Interviewer: The target is an SMI1/KNR4 family protein from Comamonadaceae.

Target sequence: MDVETLLDSARSSEVFLEETGWMAGVAPEEIERAHSEFSAHFQKWLGTLSEKLGPPLFTRISDQQLAADLYLEATELAAWPHGSGYWVLARGQHDRDTPVFVSFGYREASAV

Starting nanobody, numbered sequentially: EVQLVESGGGLVQAGGSLRLSCVASGITISFDFAAWYRQPPGNERDWVATILDETPFYADSVKGRFTVSRDNAKNTLYLQMNSLEPEDTATYYCWDFEEQIWGQGTLVTVSS

This is the structural model for those sequences.
Amino acid sequence: MDVETLLDSARSSEVFLEETGWMAGVAPEEIERAHSEFSAHFQKWLGTLSEKLGPPLFTRISDQQLAADLYLEATELAAWPHGSGYWVLARGQHDRDTPVFVSFGYREASAV
Amino acid sequence: EVQLVESGGGLVQAGGSLRLSCVASGITISFDFAAWYRQPPGNERDWVATILDETPFYADSVKGRFTVSRDNAKNTLYLQMNSLEPEDTATYYCWDFEEQIWGQGTLVTVSS
């Protein structure tokens, strides 16, 4: 998926760029390895997106509340301003049993 | 209330130059992390240039032609635009990380 197509799709709903299968019954060490591998996926997408969107806000993270407002469950997060909200690239896992993911989406600055 | 106000837009012939200014009101902003975006007619807002501390970053389409800078004594962010092309026609917006706000925009029209 190229960046232009991704931006069009991500405007309306979160796009999971990379994800594992379900992690139920998976050993903690294996889950940790998945997060490490997905950090590399995150960095690759961060580079590709930054060429189009510019440097992300979180190269100078000084506002933990904004990061939490944008994506609470993310372990790594990058954001870019757009319109009344932000583009958000995130690596995370919603629950120990769910997939590890890298996702991209749009978040309105509703309460900020 | 803090506001960003862009100025310096207008009609210019291809090959010409303009300097855009973005002035913060209501509070002094250092523009340590600030950016210019543009929205061509009928299109999404595109990244143009960012200043991060002392380091400028540019979209490929404007490298060598545009220069972002700031003057903290005047509380102003600048965009010097040289060798303008019709494809540079857009409303130009400034954005500041510290306050996380957009300006109202200034229209640049480049005629052939």

Designer: Every structure and binding outcome here is a computed prediction, and none has been measured.

Interviewer: What happens when the nanobody takes F33R in CDR1 and Q100R in CDR3?

Designer: The modelled interface improves, and this design becomes the parent sequence. Gln100 hydrogen-bonds to target Tyr86, whereas Arg100 forms a salt bridge with target Asp63 and rests against Leu66. Arg33 gives up phenylalanine's contacts with target Pro56 and Leu57 and lies against the similarly charged Arg60. The salt bridge looks the likelier benefit, but the mutations arrive together.

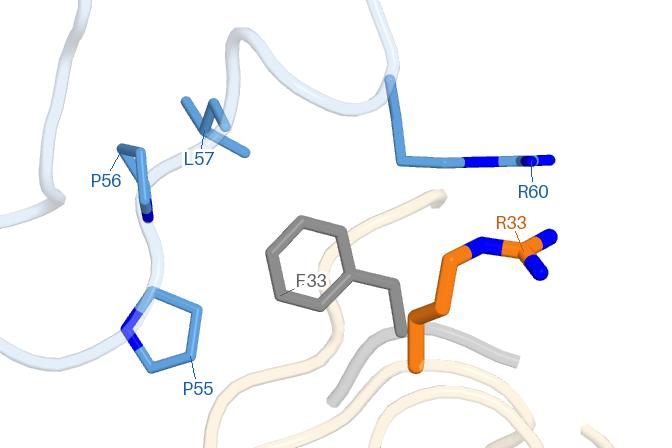
F33R near target Pro56, Leu57 and Arg60, with the old side chain gray, the new one orange and target residues blue. Throughout, dashed lines are the polar contacts of just the one model drawn; some don't hold up in repeat predictions, and the text doesn't count them.

Interviewer: How does R100G fare?

Designer: Predicted affinity falls. Glycine has no side chain to reach target Asp63 or Leu66, which suggests those contacts are useful. Arg100 stays.

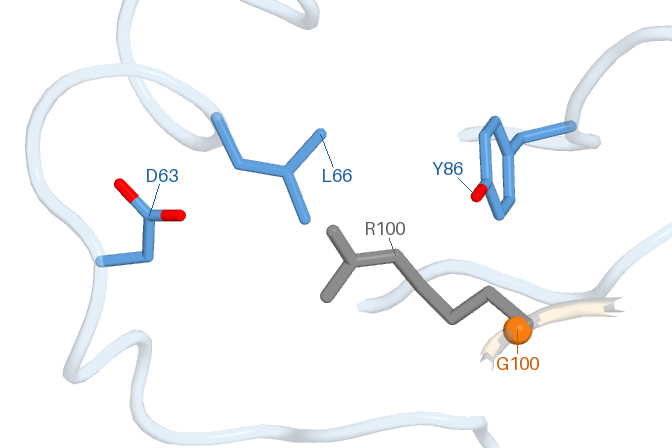
R100G with target Asp63, Leu66 and Tyr86.

Interviewer: What about R33Q with T50Y in CDR2?

Designer: The design underperforms badly in silico, with no reliable binding pose. Glutamine removes the charge beside target Arg60, while tyrosine adds a large ring where little Thr50 meets target Pro55. Crowding is plausible, though either mutation could be responsible.

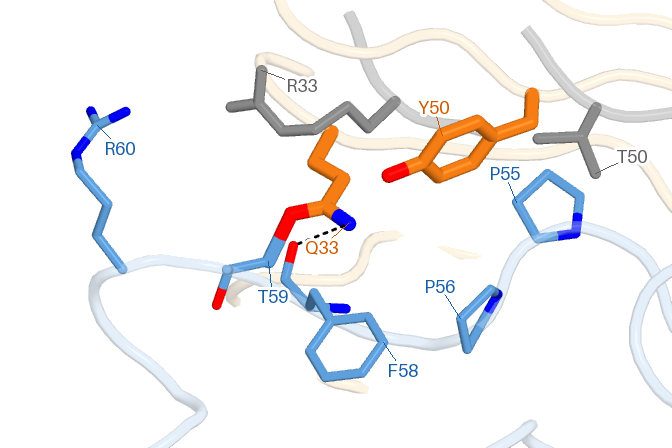
R33Q and T50Y near target Pro55, Pro56 and Arg60.

Interviewer: And S30N, in CDR1?

Designer: Predicted affinity is essentially unchanged. Neither serine nor asparagine makes lasting contact with the target, and the parent sequence keeps Ser30.

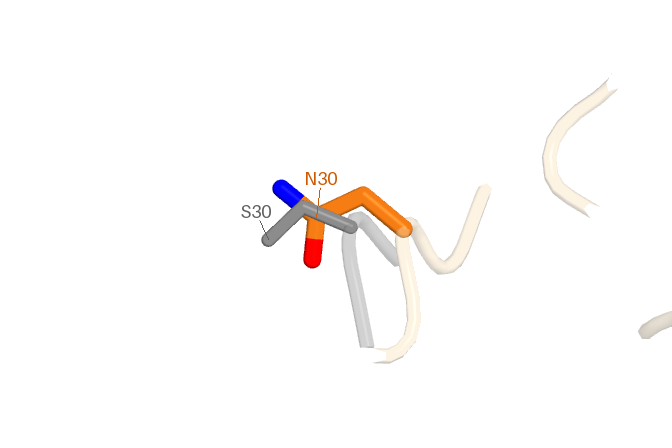
S30N, with no target residue close enough to draw.

Interviewer: What comes of R33F with F97A in CDR3?

Designer: The pair is predicted to boost binding and is carried forward. Phe33 removes the like-charge encounter with target Arg60 and covers the nonpolar Pro55, Pro56 and Leu57. Ala97 only grazes target Leu57, which Phe97 lies against. This comparison alone cannot divide the credit.

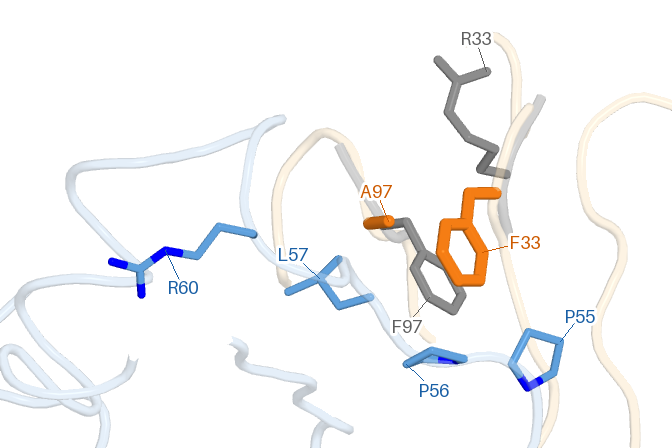
R33F and F97A with target Pro55, Pro56, Leu57 and Arg60.

Interviewer: Suppose F57T in CDR2 comes with R100Q?

Designer: The modelled interface deteriorates sharply. Threonine scarcely reaches target Pro55, where the Phe57 ring sits. Gln100 regains its hydrogen bond to target Tyr86 but forfeits Asp63 and Leu66. Both losses may contribute.

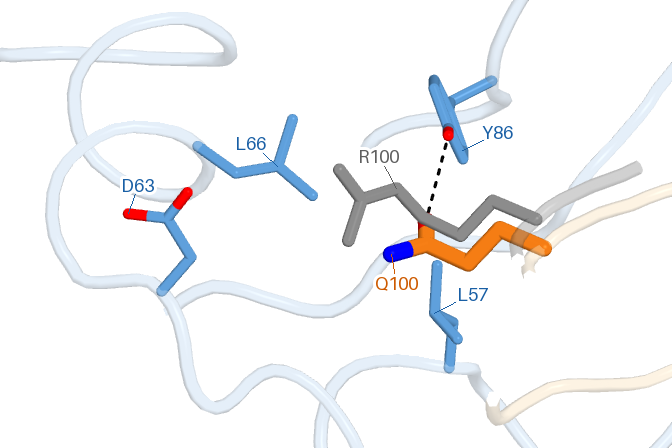
R100Q with target Asp63, Leu66 and Tyr86.

Interviewer: How do F33L and T50I compare with the parent sequence?

Designer: They underperform in silico. Leu33 keeps target Leu57 but loses Pro55 and Pro56. Ile50 adds target Leu57 to its Pro55 contact, and the nanobody's Trp47 gains a hydrogen bond to the backbone of target Lys52. Those additions apparently don't compensate.

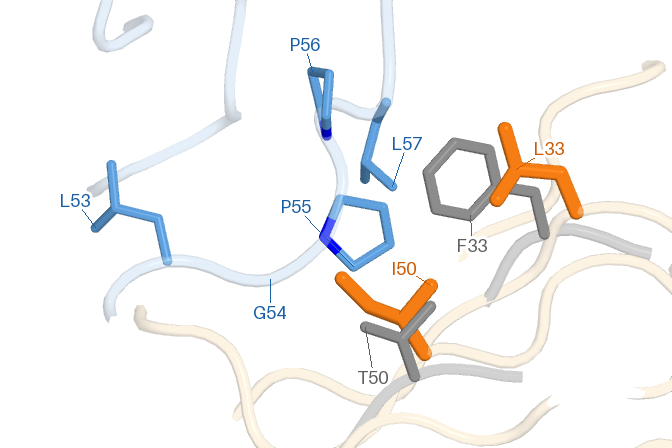
F33L and T50I near target Pro55, Pro56 and Leu57.

Interviewer: What does W95L do in CDR3?

Designer: Predicted affinity falls steeply. Tryptophan spans target Leu57 and Pro81, while leucine reaches only Pro81. The nanobody's Trp102 also loses its hydrogen bond to the backbone of target Gly83, so the broad ring may help seat its neighbours.

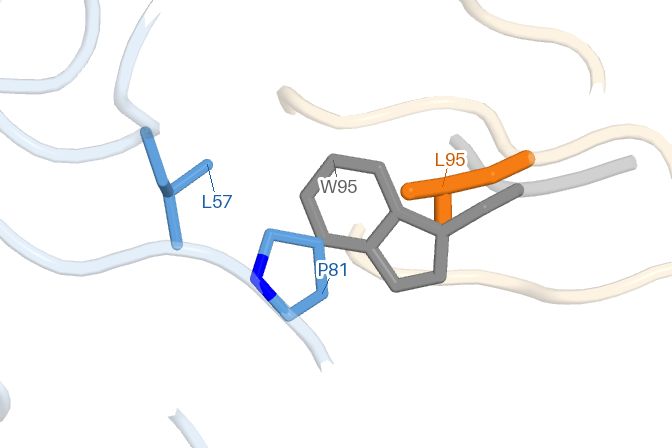
W95L with target Leu57 and Pro81.

Interviewer: And F33H together with R100Y?

Designer: They are predicted to diminish binding greatly, and the pose becomes uncertain. Histidine is more polar than the phenylalanine covering target Pro55 through Leu57, and tyrosine cannot form a salt bridge with target Asp63. Either could matter.

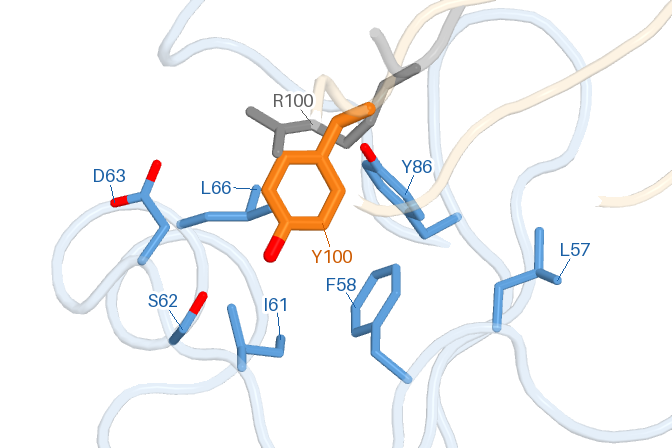
R100Y near target Asp63, Leu66 and Tyr86.

Interviewer: What about F33R alone, now that Ala97 is present?

Designer: Predicted affinity rises, giving a new parent sequence. Arg33 leaves phenylalanine's patch at target Pro55 through Leu57, lies along Phe58 and hydrogen-bonds to Ser62, with no close approach to Arg60. The nanobody's Ala97 also meets target Phe58, and Trp95 regains target Tyr86, though framework Glu44 loses its salt bridge to target Arg11.

Only F97A separates this design from the earlier parent sequence with Arg33, so that mutation helps here. Perhaps removing the ring makes room for this arrangement.

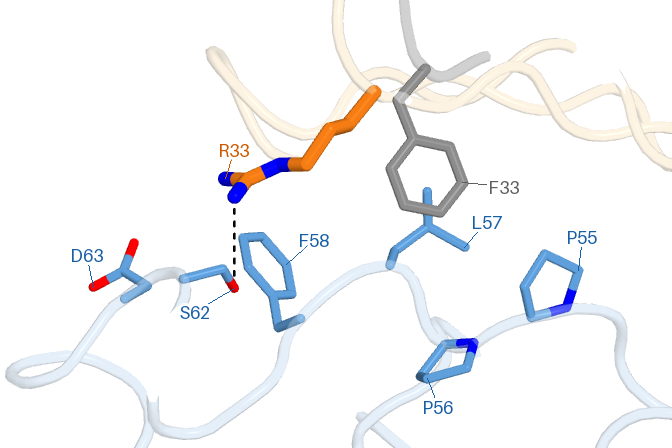
F33R with target Pro55, Leu57, Phe58 and Ser62.

Interviewer: Where do R33N and F57Y lead?

Designer: The design performs about equally in silico, so the parent sequence stands. Asn33 loses target Phe58 and Ser62 and just brushes Leu57, while Tyr57 preserves the ring against target Pro55. Either both are tolerated or their effects offset each other.

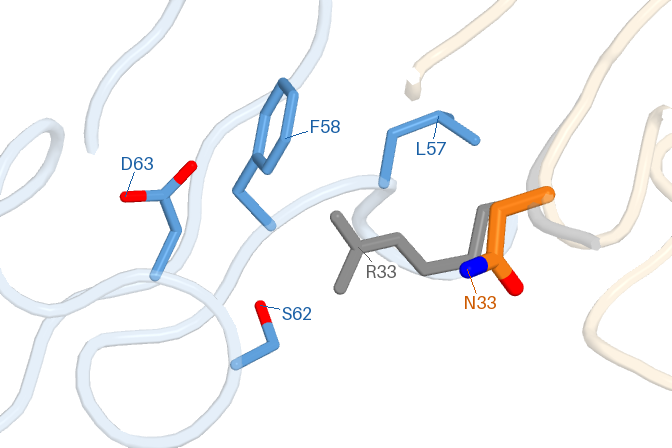
R33N with target Leu57, Phe58 and Ser62.

Interviewer: What of L52F in CDR2 with W95I?

Designer: The modelled interface deteriorates greatly. Leu52 sits on target Pro55, whereas Phe52 only skims Pro56. Ile95 retains target Leu57 and Pro81 but loses Phe58 and Tyr86, and the nanobody's Arg33 also leaves that Phe58. This fits a need for tryptophan's breadth, though L52F may share the blame.

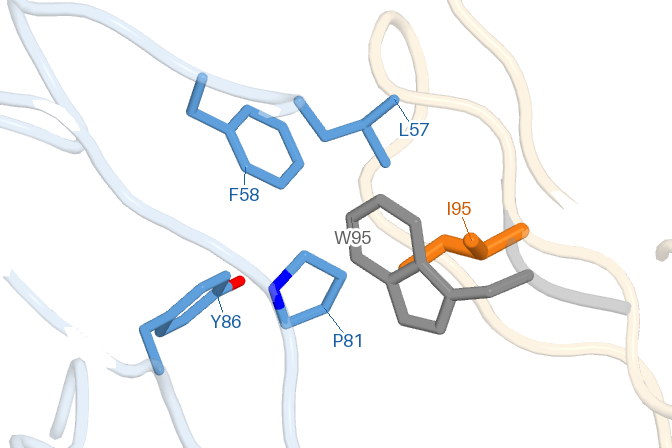
W95I with target Leu57, Phe58, Pro81 and Tyr86.

Interviewer: How about T50F by itself?

Designer: Predicted affinity plunges, and no dependable pose emerges. Threonine fits against target Pro55, and a ring probably needs more room than that spot offers, as T50Y also suggests.

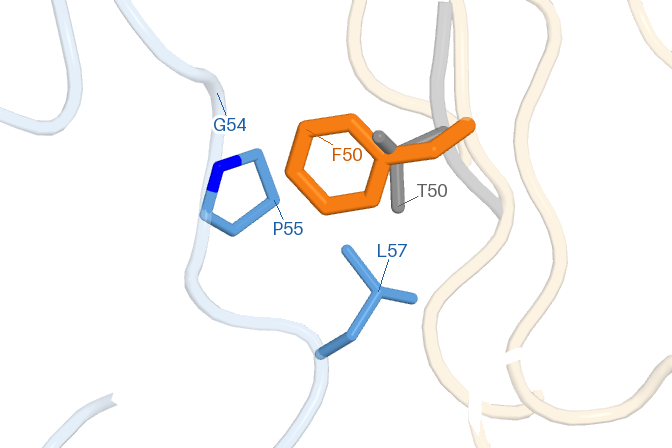
T50F laid onto the earlier design's pose, with target Gly54, Pro55 and Leu57.

Interviewer: And F57I?

Designer: It is predicted to diminish binding. Both side chains contact target Pro55, so the contacts alone don't explain it. A flat aromatic face may suit the proline ring better than a branched chain does.

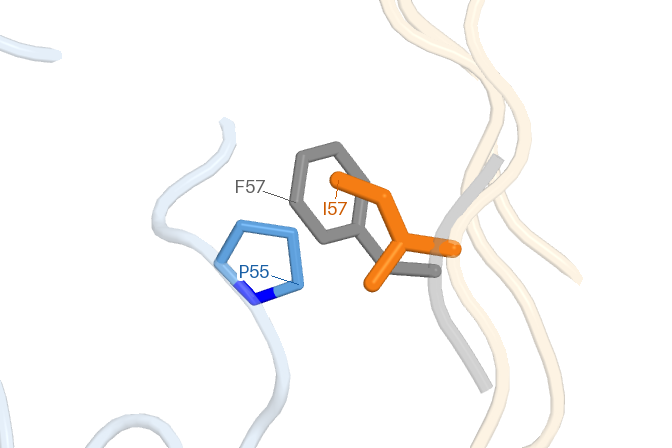
F57I beside target Pro55.

Interviewer: What follows from A34L in CDR1 with F57W?

Designer: This design underperforms by a wide margin in silico. Trp57 still meets target Pro55, but Leu34 lacks even alanine's faint touch on target Leu57. The nanobody's Arg33 and Ala97 lose target Phe58, and Leu52 loses target Pro55. Extra bulk at either position may shift the loops.

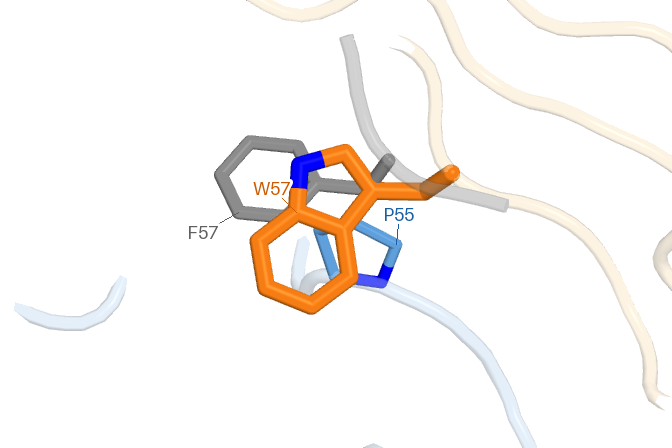
F57W beside target Pro55.

Interviewer: What about R33M and R100E?

Designer: Predicted affinity falls a long way. Met33 trades target Phe58 and Ser62 for Leu57. Glu100 hardly reaches target Leu66 or Tyr86 and loses arginine's contacts with Phe58 and Asp63. A negative charge should suit that aspartate poorly, though its effect isn't isolated.

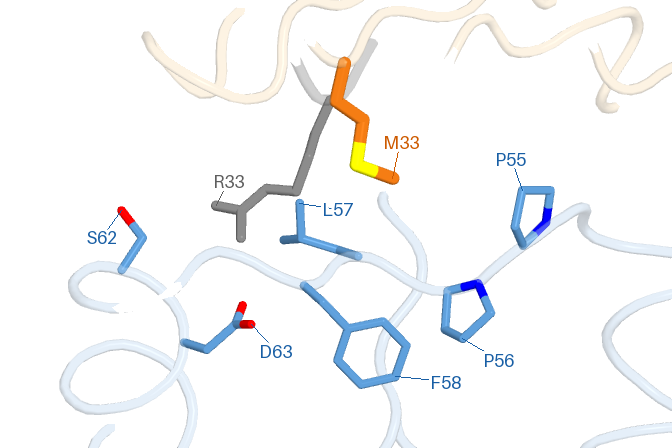
R33M with target Leu57, Phe58 and Ser62.

Interviewer: How does F57L fare with R100W?

Designer: The modelled interface deteriorates severely, leaving no trustworthy pose. Leucine removes the aromatic ring from target Pro55, and tryptophan puts uncharged bulk where arginine pairs with target Asp63. Both plausibly cost something.

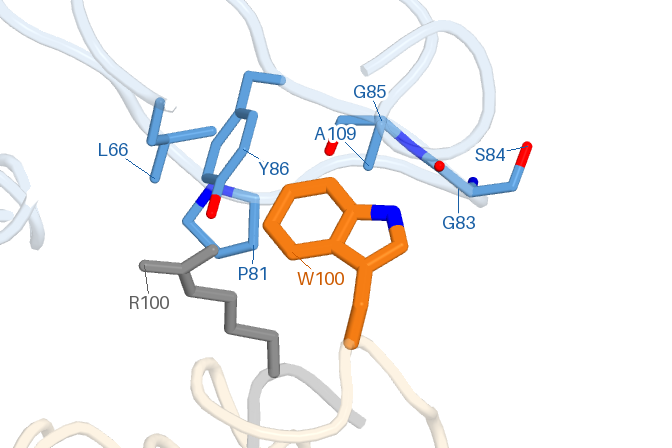
R100W near target Leu66, Pro81 and Tyr86.

Interviewer: And A34V with T50N?

Designer: They are predicted to diminish binding drastically, again without a convincing pose. Valine enlarges a residue at the edge of target Leu57, and asparagine brings a polar amide to threonine's place against target Pro55. Their separate effects are unknown.

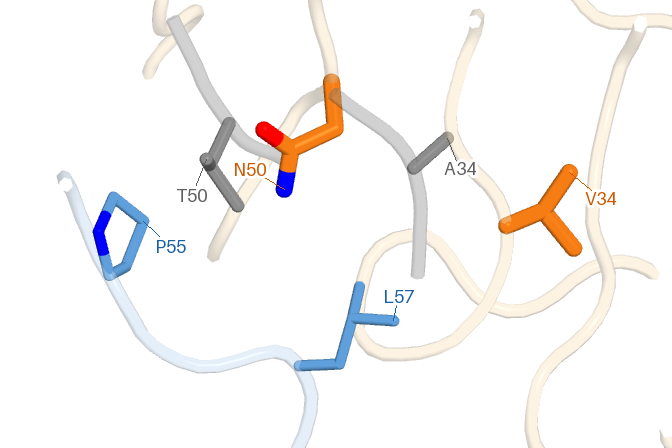
A34V and T50N with target Pro55 and Leu57.

Interviewer: What does R100S do?

Designer: It underperforms in silico. Serine only grazes target Phe58 and Tyr86, whereas arginine lies along Phe58 and Leu66 and pairs with Asp63. As with glycine, the missing reach and charge probably explain it.

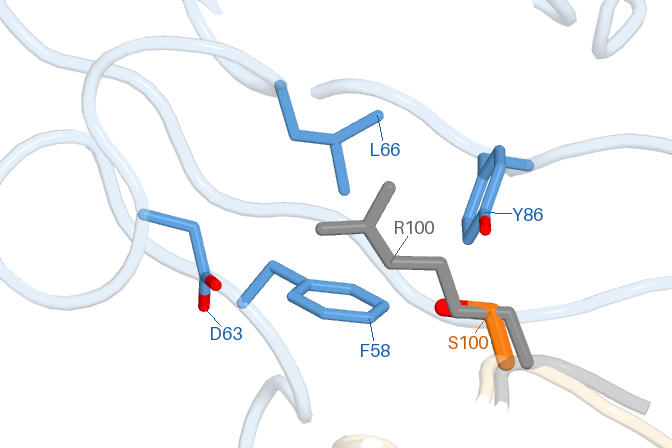
R100S with target Phe58, Asp63, Leu66 and Tyr86.

Interviewer: Which design is best overall?

Designer: The one carrying F33R, F97A and Q100R. It far outperforms the starting nanobody in silico, with a confidently predicted interface.

Its sequence is: EVQLVESGGGLVQAGGSLRLSCVASGITISFDRAAWYRQPPGNERDWVATILDETPFYADSVKGRFTVSRDNAKNTLYLQMNSLEPEDTATYYCWDAEERIWGQGTLVTVSS

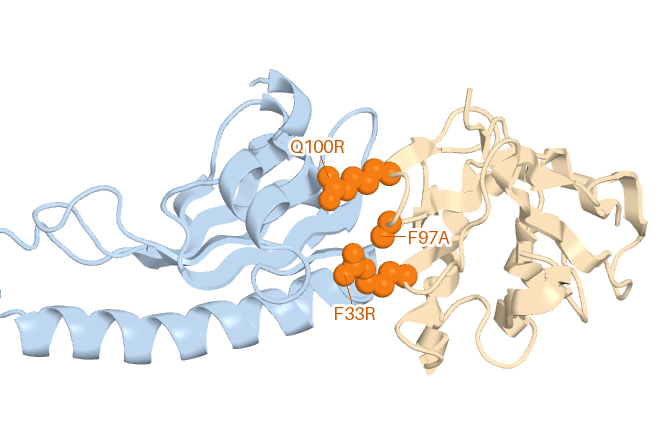
The whole final complex, with the target pale blue, the nanobody pale orange and side chains that differ from the start as orange spheres.

Interviewer: What does this target want from a binder?

Designer: The predictions favor close nonpolar packing with polar anchors alongside. Around target Pro55, they favor a compact Thr50 and an aromatic Phe57, accompanied by Leu52 and framework Trp47. Tyrosine may also serve at position 57. The nanobody's broad Trp95 spans target Leu57, Phe58, Pro81 and Tyr86, while framework Tyr37 and Trp102 flank that Pro81.

Position 100 favors arginine, long enough to pack and charged to pair with target Asp63. With a small alanine at position 97, arginine also beats phenylalanine at position 33, reaching target Phe58 and Ser62, although the level result with Asn33 and Tyr57 suggests it is replaceable.

The predictions argue against rings at position 50, smaller aliphatic residues at 95 or 57, and short side chains at 100. Enlarging Ala34 and making position 100 acidic also look unfavorable, but that evidence comes only from paired mutations.